Nanobody mutants against a DUF192 domain-containing protein

The target is a DUF192 domain-containing protein from Burkholderiales: MVGVALAPLRLHRALSFKARLLGLHARPRLSPEQGLWLYPCRAVHTFGLAYDIDVVFLDAGLRVLKVHASLGPGRMAFCLRASSVVELHGGYCMGNPYYSNAIRQALVE

The starting binder is this nanobody, numbered sequentially along its chain: QVQLVESGGGLVQAGGSLRLSCAASGSISSIYIRGWYRQAPGKQRELVAAISNDGFIAYADSVKGRFTLSRDNAKNTVYLQMNSLKPEDTAVYYCNVSSDRNYWGQGTQVTVSS

This is the structural model for those sequences.
Amino acid sequence: MVGVALAPLRLHRALSFKARLLGLHARPRLSPEQGLWLYPCRAVHTFGLAYDIDVVFLDAGLRVLKVHASLGPGRMAFCLRASSVVELHGGYCMGNPYYSNAIRQALVE
Amino acid sequence: QVQLVESGGGLVQAGGSLRLSCAASGSISSIYIRGWYRQAPGKQRELVAAISNDGFIAYADSVKGRFTLSRDNAKNTVYLQMNSLKPEDTAVYYCNVSSDRNYWGQGTQVTVSS
Repeated sequence: MVGVALAPLRLHRALSFKARLLGLHARPRLSPEQGLWLYPCRAVHTFGLAYDIDVVFLDAGLRVLKVHASLGPGRMAFCLRASSVVELHGGYCMGNPYYSNAIRQALVE
Repeated sequence: QVQLVESGGGLVQAGGSLRLSCAASGSISSIYIRGWYRQAPGKQRELVAAISNDGFIAYADSVKGRFTLSRDNAKNTVYLQMNSLKPEDTAVYYCNVSSDRNYWGQGTQVTVSS
């Protein structure tokens, strides 16, 4: 099961309160190989966005707890057990079934 | 653990139809994405059609309007209706379930002759 990942996923980190609050609203739309990792974080919203995103909730060990593939605008999502959240280009997870491995690799580097 | 049972593949003439099914069984706690991926010889495995737990369905551009994904949640089964088949659709079709980990079916061959 080799060569499933297309390109390395690059995660920008939103670690300050301001960065987490602004999220994707303060940046250009993510390209297919880029994402935003919000830590600490257990809730996100898509109000004010004009496009779908994928949302992945992670525990402290970076295990996947919950996934919303192609979360549309004007929505909220949360996971009470989450330590962090990854926001990805809409459709990423469906196009890359090993998304959890890609996320962990991007965060461990 | 989750086991996937695929059926419905085979040989068909161009313009024909096939219906694939994938039944998931076992300990199925949290399924995030279910769908079909395909791999032609010498090519990378690619998305054909998938559905999220929230009901969003994505299709590859090459199959839109010809393939229809549906689900029967009571049977934990997804179906892929493939109409207007072309030789370019020839591939091994794999069922995938994204849950606590990735689960893949063994694959079913679809061959479309001209």

All structures and outcomes here come from computation rather than experiment.

1. Q: What is the predicted verdict on A58R? A: Beneficial. Binder Ala58, in CDR2, only grazes target Met94, whereas arginine lies against both Gly91 and Met94 of the target. The longer side chain probably helps by covering more of this surface, even though binder Phe56 loses its own contact with the methionine. This mutant becomes the current lead.

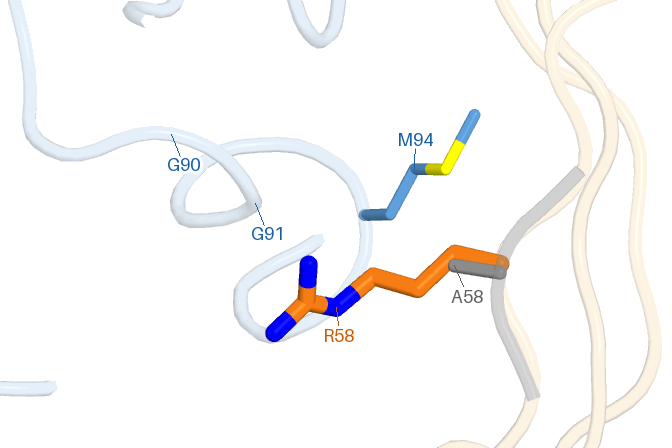
A58R is shown near target Gly90, Gly91 and Met94, with the old side chain gray, the new one orange and target residues blue. These views use one predicted model apiece and draw its polar contacts as dashes; some don't hold up in repeat predictions, and the text doesn't count them.

2. Q: In terms of predicted binding, is the A50D mutant an improvement or a regression from the current lead? A: A large regression. Binder Ala50, in CDR2, rests against target Met94, and with aspartate there the complex cannot be modelled reliably. A likely reason is the cost of burying a charge against a nonpolar side chain. Ala50 stays.

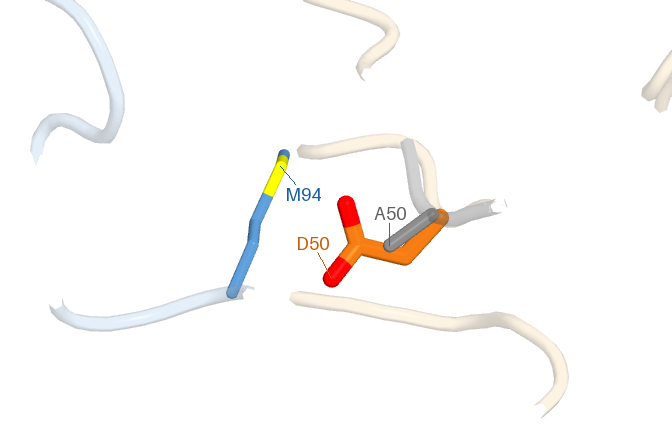
A50D is shown beside target Met94, with the mutant laid onto the earlier design's pose.

3. Q: Is predicted binding impaired by F56Y+R58K? A: No, it's preserved. In the binder's CDR2, Tyr56 keeps phenylalanine's contact with target Ser70 and adds target Met94, while Lys58 covers target Gly91 and Met94 as arginine does. Both mutations are conservative, which may explain the similar result. The current lead is unchanged.

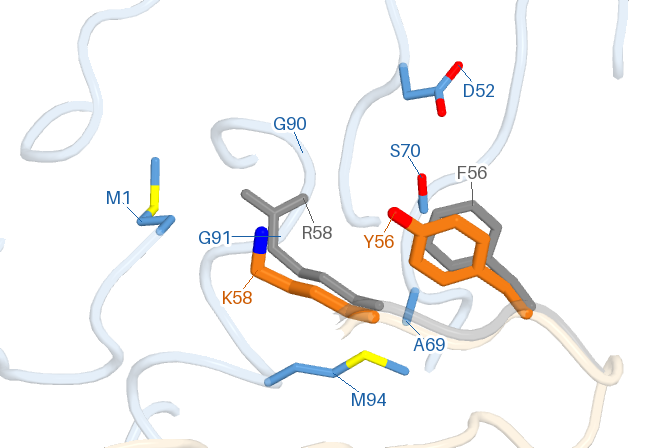
F56Y+R58K is shown with target Met1, Asp52, Ala69, Ser70, Gly90, Gly91 and Met94.

4. Q: Does N102D improve complementarity with the target? A: No, predicted binding is essentially unchanged. Binder Asn102, in CDR3, touches target Pro97 and hydrogen-bonds to its backbone. Aspartate touches target Pro97 and Tyr98 and bonds to the latter's backbone instead. This looks like an even trade, and the mutation is not kept.

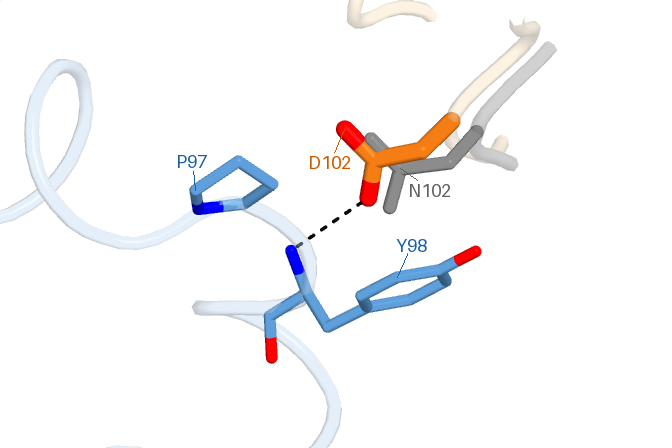
N102D is shown beside target Pro97 and Tyr98.

5. Q: What is the computed verdict on S52A+R58P? A: Strongly detrimental. In the current lead's CDR2, Ser52 brushes target Ala69 and Met94, and Arg58 lies along target Gly91 and Met94. The mutant has no dependable bound structure. Proline removes the long side chain and may distort the backbone, but its effect cannot be separated from the loss of the serine hydroxyl. Both mutations are dropped.

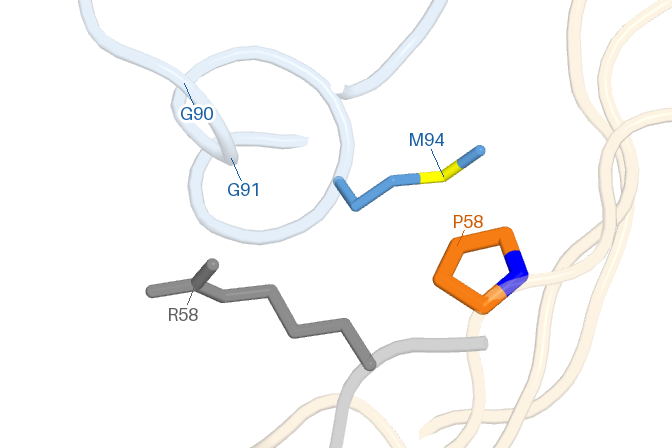
R58P is shown with target Gly90, Gly91 and Met94.

6. Q: For modelled binding, is A50F an improvement or a regression from the current lead? A: A severe regression. The small binder Ala50 fits against target Met94, but the phenylalanine mutant cannot be placed on the target with confidence. Since a hydrophobic ring and a charged aspartate both fare badly, the position probably has little room for a larger side chain. Alanine is retained.

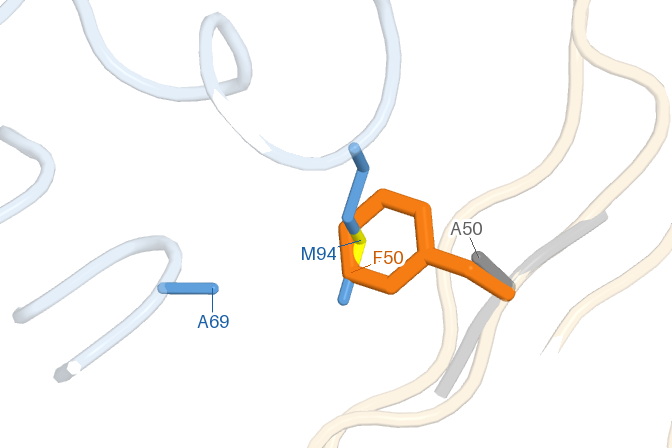
A50F is shown near target Ala69 and Met94, with the mutant laid onto the earlier design's pose.

7. Q: Is binding expected to be impaired by S98E+N102D? A: Yes, greatly. In the current lead's CDR3, Ser98 hydrogen-bonds to target Tyr99 and Asn102 to the backbone of target Pro97. No trustworthy complex emerges for the mutant. Because N102D alone is neutral, suspicion falls on Glu98, through either its size or the pairing of nearby negative charges. Neither mutation is kept.

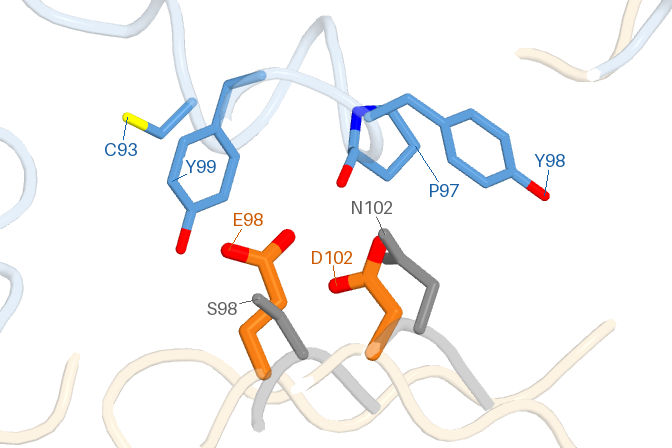
S98E+N102D is shown with target Cys93, Pro97, Tyr98 and Tyr99.

8. Q: Does Y32F+R58P improve the fit at the interface? A: No, predicted binding worsens. Binder Tyr32, in CDR1, hydrogen-bonds to the backbone of target Leu65 and touches target Lys66 and Val67. Phenylalanine gives up the bond but lies along target Val64 through Val67. Binder Pro58 keeps arginine's contact with target Met94 but misses target Gly91. Either loss could contribute, and the current lead stands.

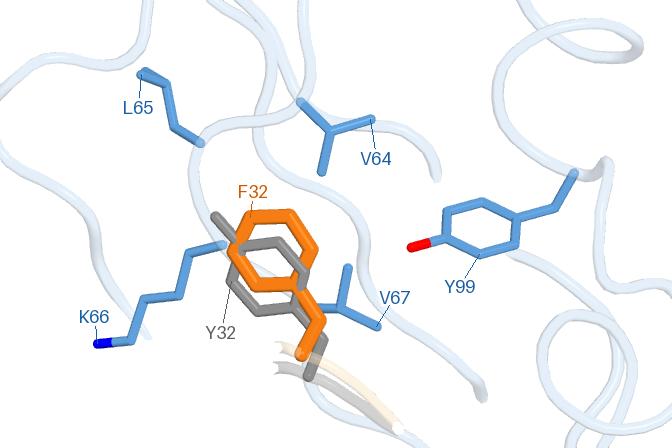
Y32F is shown with target Val64, Leu65, Lys66, Val67 and Tyr99.

9. Q: What is the predicted verdict on Y32L+I33G? A: Highly detrimental. In the binder's CDR1, Tyr32 engages target Leu65 through Val67, and Ile33 nestles against target Ala69, Cys93 and Met94. How the mutant would sit is uncertain. Losing both the ring and the branched side chain plausibly strips away nonpolar contact, and glycine may loosen the loop, but neither mutation can be blamed alone. Both are discarded.

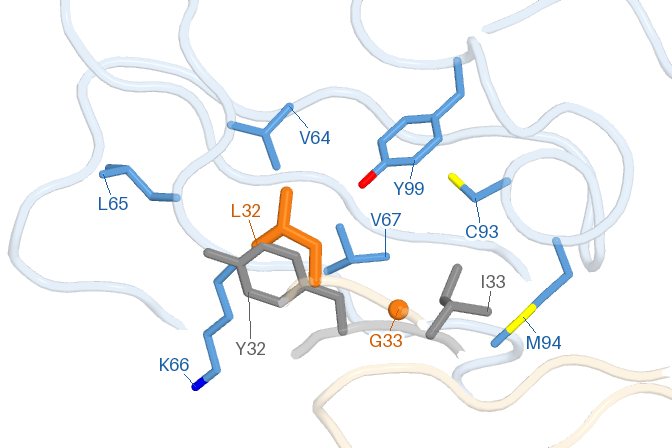
Y32L+I33G is shown with target Val64 through Val67, Cys93, Met94 and Tyr99.

10. Q: In terms of predicted binding, is F56K+R58K an improvement or a regression from the current lead? A: An improvement. Binder Phe56 simply rests on target Ser70. Lysine keeps that contact, hydrogen-bonds to the serine's backbone and forms a salt bridge with target Asp52. Binder Lys58 preserves the contacts with target Gly91 and Met94. The neutral F56Y+R58K mutant differs only at position 56, so the new polar contacts of Lys56 are the likely source of the gain. This mutant becomes the current lead.

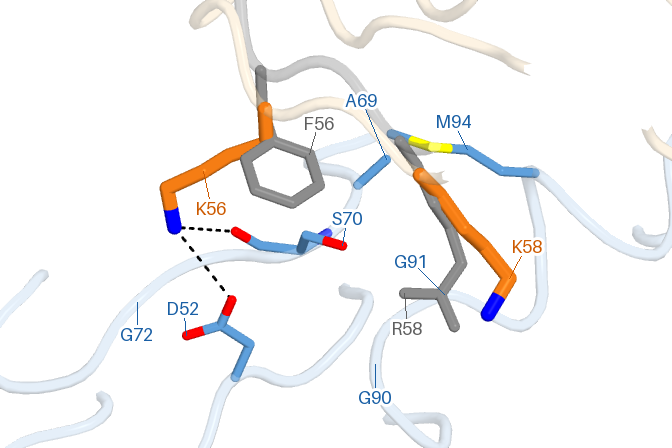
F56K+R58K is shown with target Asp52, Ala69, Ser70, Gly72, Gly90, Gly91 and Met94.

11. Q: Is modelled binding impaired by K58S+N102D? A: Yes, severely. Unlike lysine, binder Ser58 misses target Gly91 and scarcely reaches target Met94, and binder framework residue Leu47 also loses that methionine. Binder Asp102 lacks asparagine's bond to the backbone of target Pro97 and only skims target Pro97 and Tyr98. The earlier tolerance of N102D points toward the short serine, but contacts weaken at both sites here. The current lead is retained.

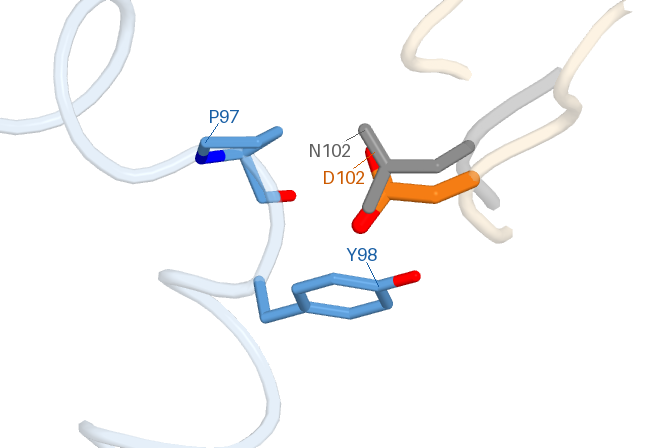
N102D is shown next to target Pro97 and Tyr98.

12. Q: Does K58H improve complementarity with the target? A: No, computed binding worsens. Binder Lys58 stretches across target Gly91 and Met94, while histidine makes only glancing contact with the methionine. This single mutation suggests that the site suits the long, flexible chain of lysine or arginine better than a compact ring. Lys58 stays.

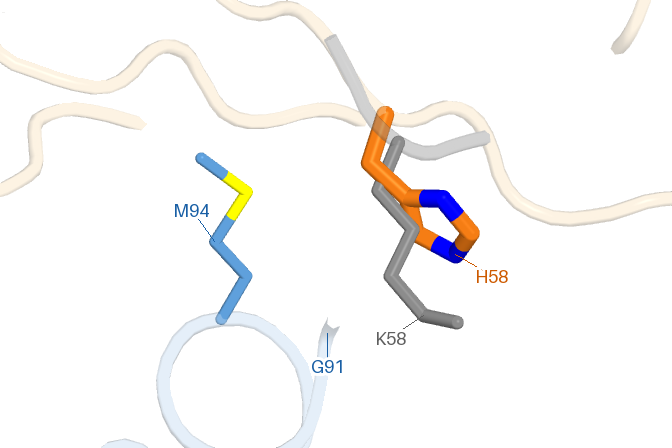
K58H is shown beside target Gly91 and Met94.

13. Q: What is the predicted verdict on Y32F alone? A: Neutral. Binder residue 32 again loses its hydrogen bond to the backbone of target Leu65, while its packing spreads from target Lys66 and Val67 to include Val64 and Leu65. The hydroxyl thus seems dispensable, making proline the likelier problem in Y32F+R58P, although that mutant comes from an earlier lead. Tyr32 is kept.

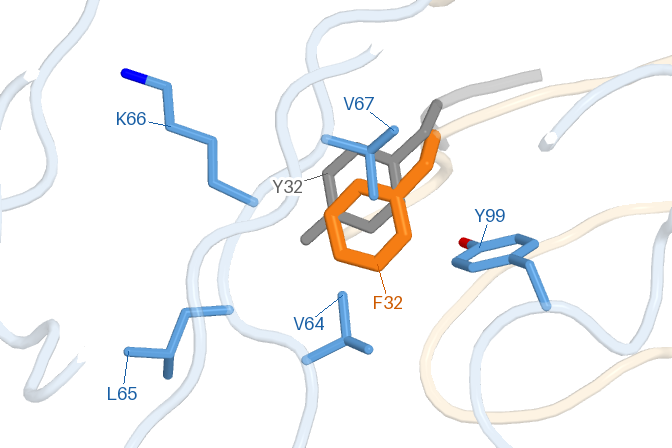
Y32F is shown alongside target Val64 through Val67 and Tyr99.

14. Q: For predicted binding, is D54E an improvement or a regression from the current lead? A: Neither; it performs on par. Binder Asp54, in CDR2, hardly reaches target His68, and the longer glutamate hydrogen-bonds to it. Meanwhile binder Leu47 loses contact with target Met94, which may offset the new bond. The current lead stays as it is.

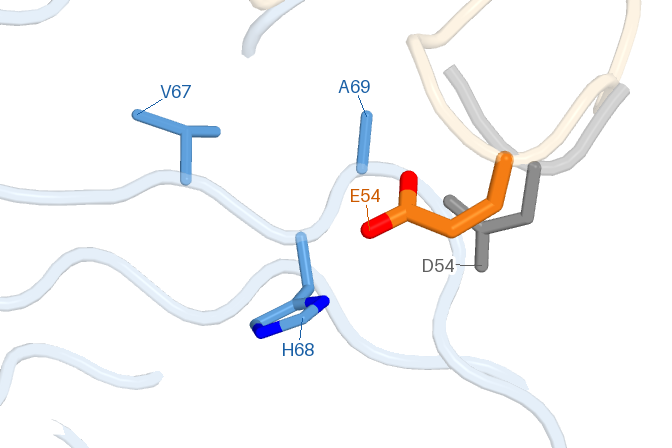
D54E is shown with target Val67, His68 and Ala69.

15. Q: Is predicted binding impaired by D54E+N96L? A: Not at all; it's enhanced. Where aspartate only brushes target His68, binder Glu54 hydrogen-bonds to it, lies along target His68 through Leu71 and forms a salt bridge with target Arg75. Binder Ser52 and Asn53 gain bonds to the backbones of target Ala69 and Val67, respectively, and the serine settles against target Met94. In exchange, binder Lys56 and Ser98 lose their bonds to target Ser70 and Tyr99, and binder Leu47 leaves target Met94. Since D54E alone is neutral, N96L in CDR3 evidently matters, yet leucine, like asparagine, only grazes target Pro97. Its contacts do not explain the gain, which may arise indirectly through how the binder sits. Both mutations pass into the current lead.

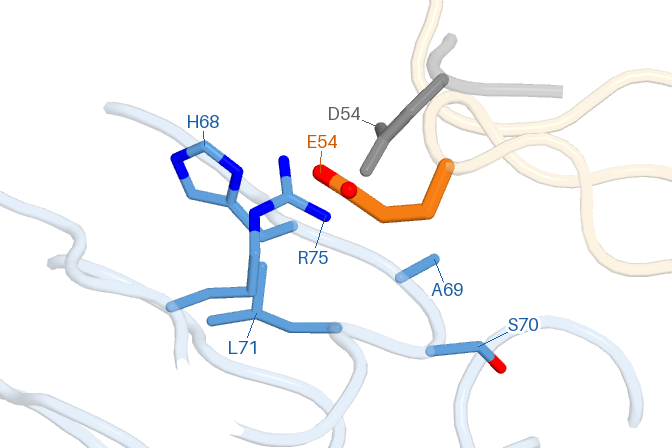
D54E is shown with target His68, Ala69, Ser70, Leu71 and Arg75.

16. Q: Does Y32P+L96F improve the fit with the target? A: No, predicted binding worsens sharply. Binder Pro32 keeps only target Val67, giving up tyrosine's contacts with target Leu65 and Lys66, while binder Phe96 meets target Pro97 more fully than leucine does. The binder shifts: its Tyr37 trades a bond to the backbone of target Met94 for contact with target Val4, and its Ile33 and Leu47 part from target Ala69 and Gly95. New bonds from binder Lys56 and Ser98 to the backbones of target Ser70 and Pro97 apparently do not compensate. Either mutation could drive the shift, and neither is kept.

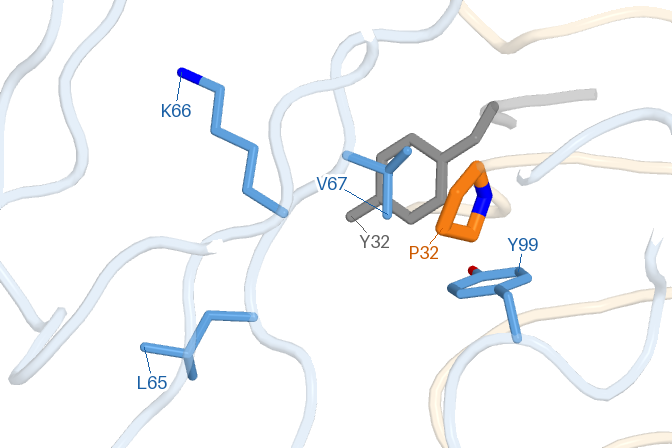
Y32P is shown with target Leu65, Lys66, Val67 and Tyr99.

The best design overall is mutant 15, which carries D54E+F56K+A58K+N96L relative to the start and is predicted to bind far better, with a confidently modelled interface: QVQLVESGGGLVQAGGSLRLSCAASGSISSIYIRGWYRQAPGKQRELVAAISNEGKIKYADSVKGRFTLSRDNAKNTVYLQMNSLKPEDTAVYYCLVSSDRNYWGQGTQVTVSS

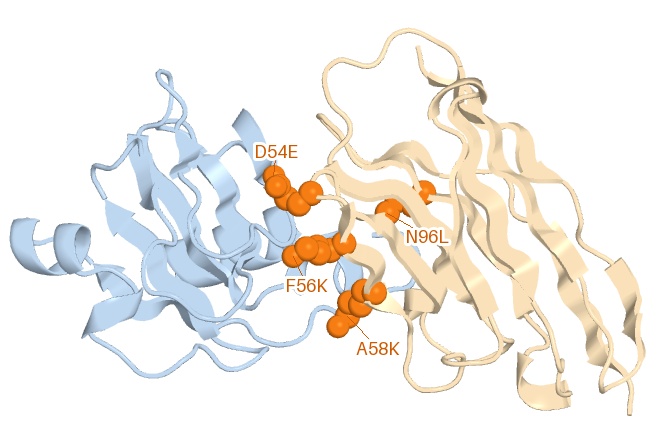
The whole final complex is shown with the target pale blue, the binder pale orange and the side chains that differ from the start as orange spheres.

Against this target, the predictions favor a binder that surrounds target Met94 with close nonpolar contact: a branched Ile33, a small Ala50 and a long lysine or arginine at position 58. They also favor an aromatic ring, tyrosine or phenylalanine, at binder position 32, against the target strand from Leu65 to Val67. The binder's framework residues Tyr37 and Trp104 rest on target Pro97 and hydrogen-bond to the target's Met94 backbone and Tyr98, respectively, though no mutant tests them.

In CDR2, the predictions favor complementary charges with enough reach: binder Lys56 for target Asp52, and binder Glu54 for target His68 and Arg75, with the glutamate helping only alongside binder Leu96. They disfavor aspartate or a bulky ring at binder position 50 and shorter side chains at 58. Proline at 32 or 58, Y32L+I33G and S98E also look best avoided, although the evidence against them comes only from double mutants.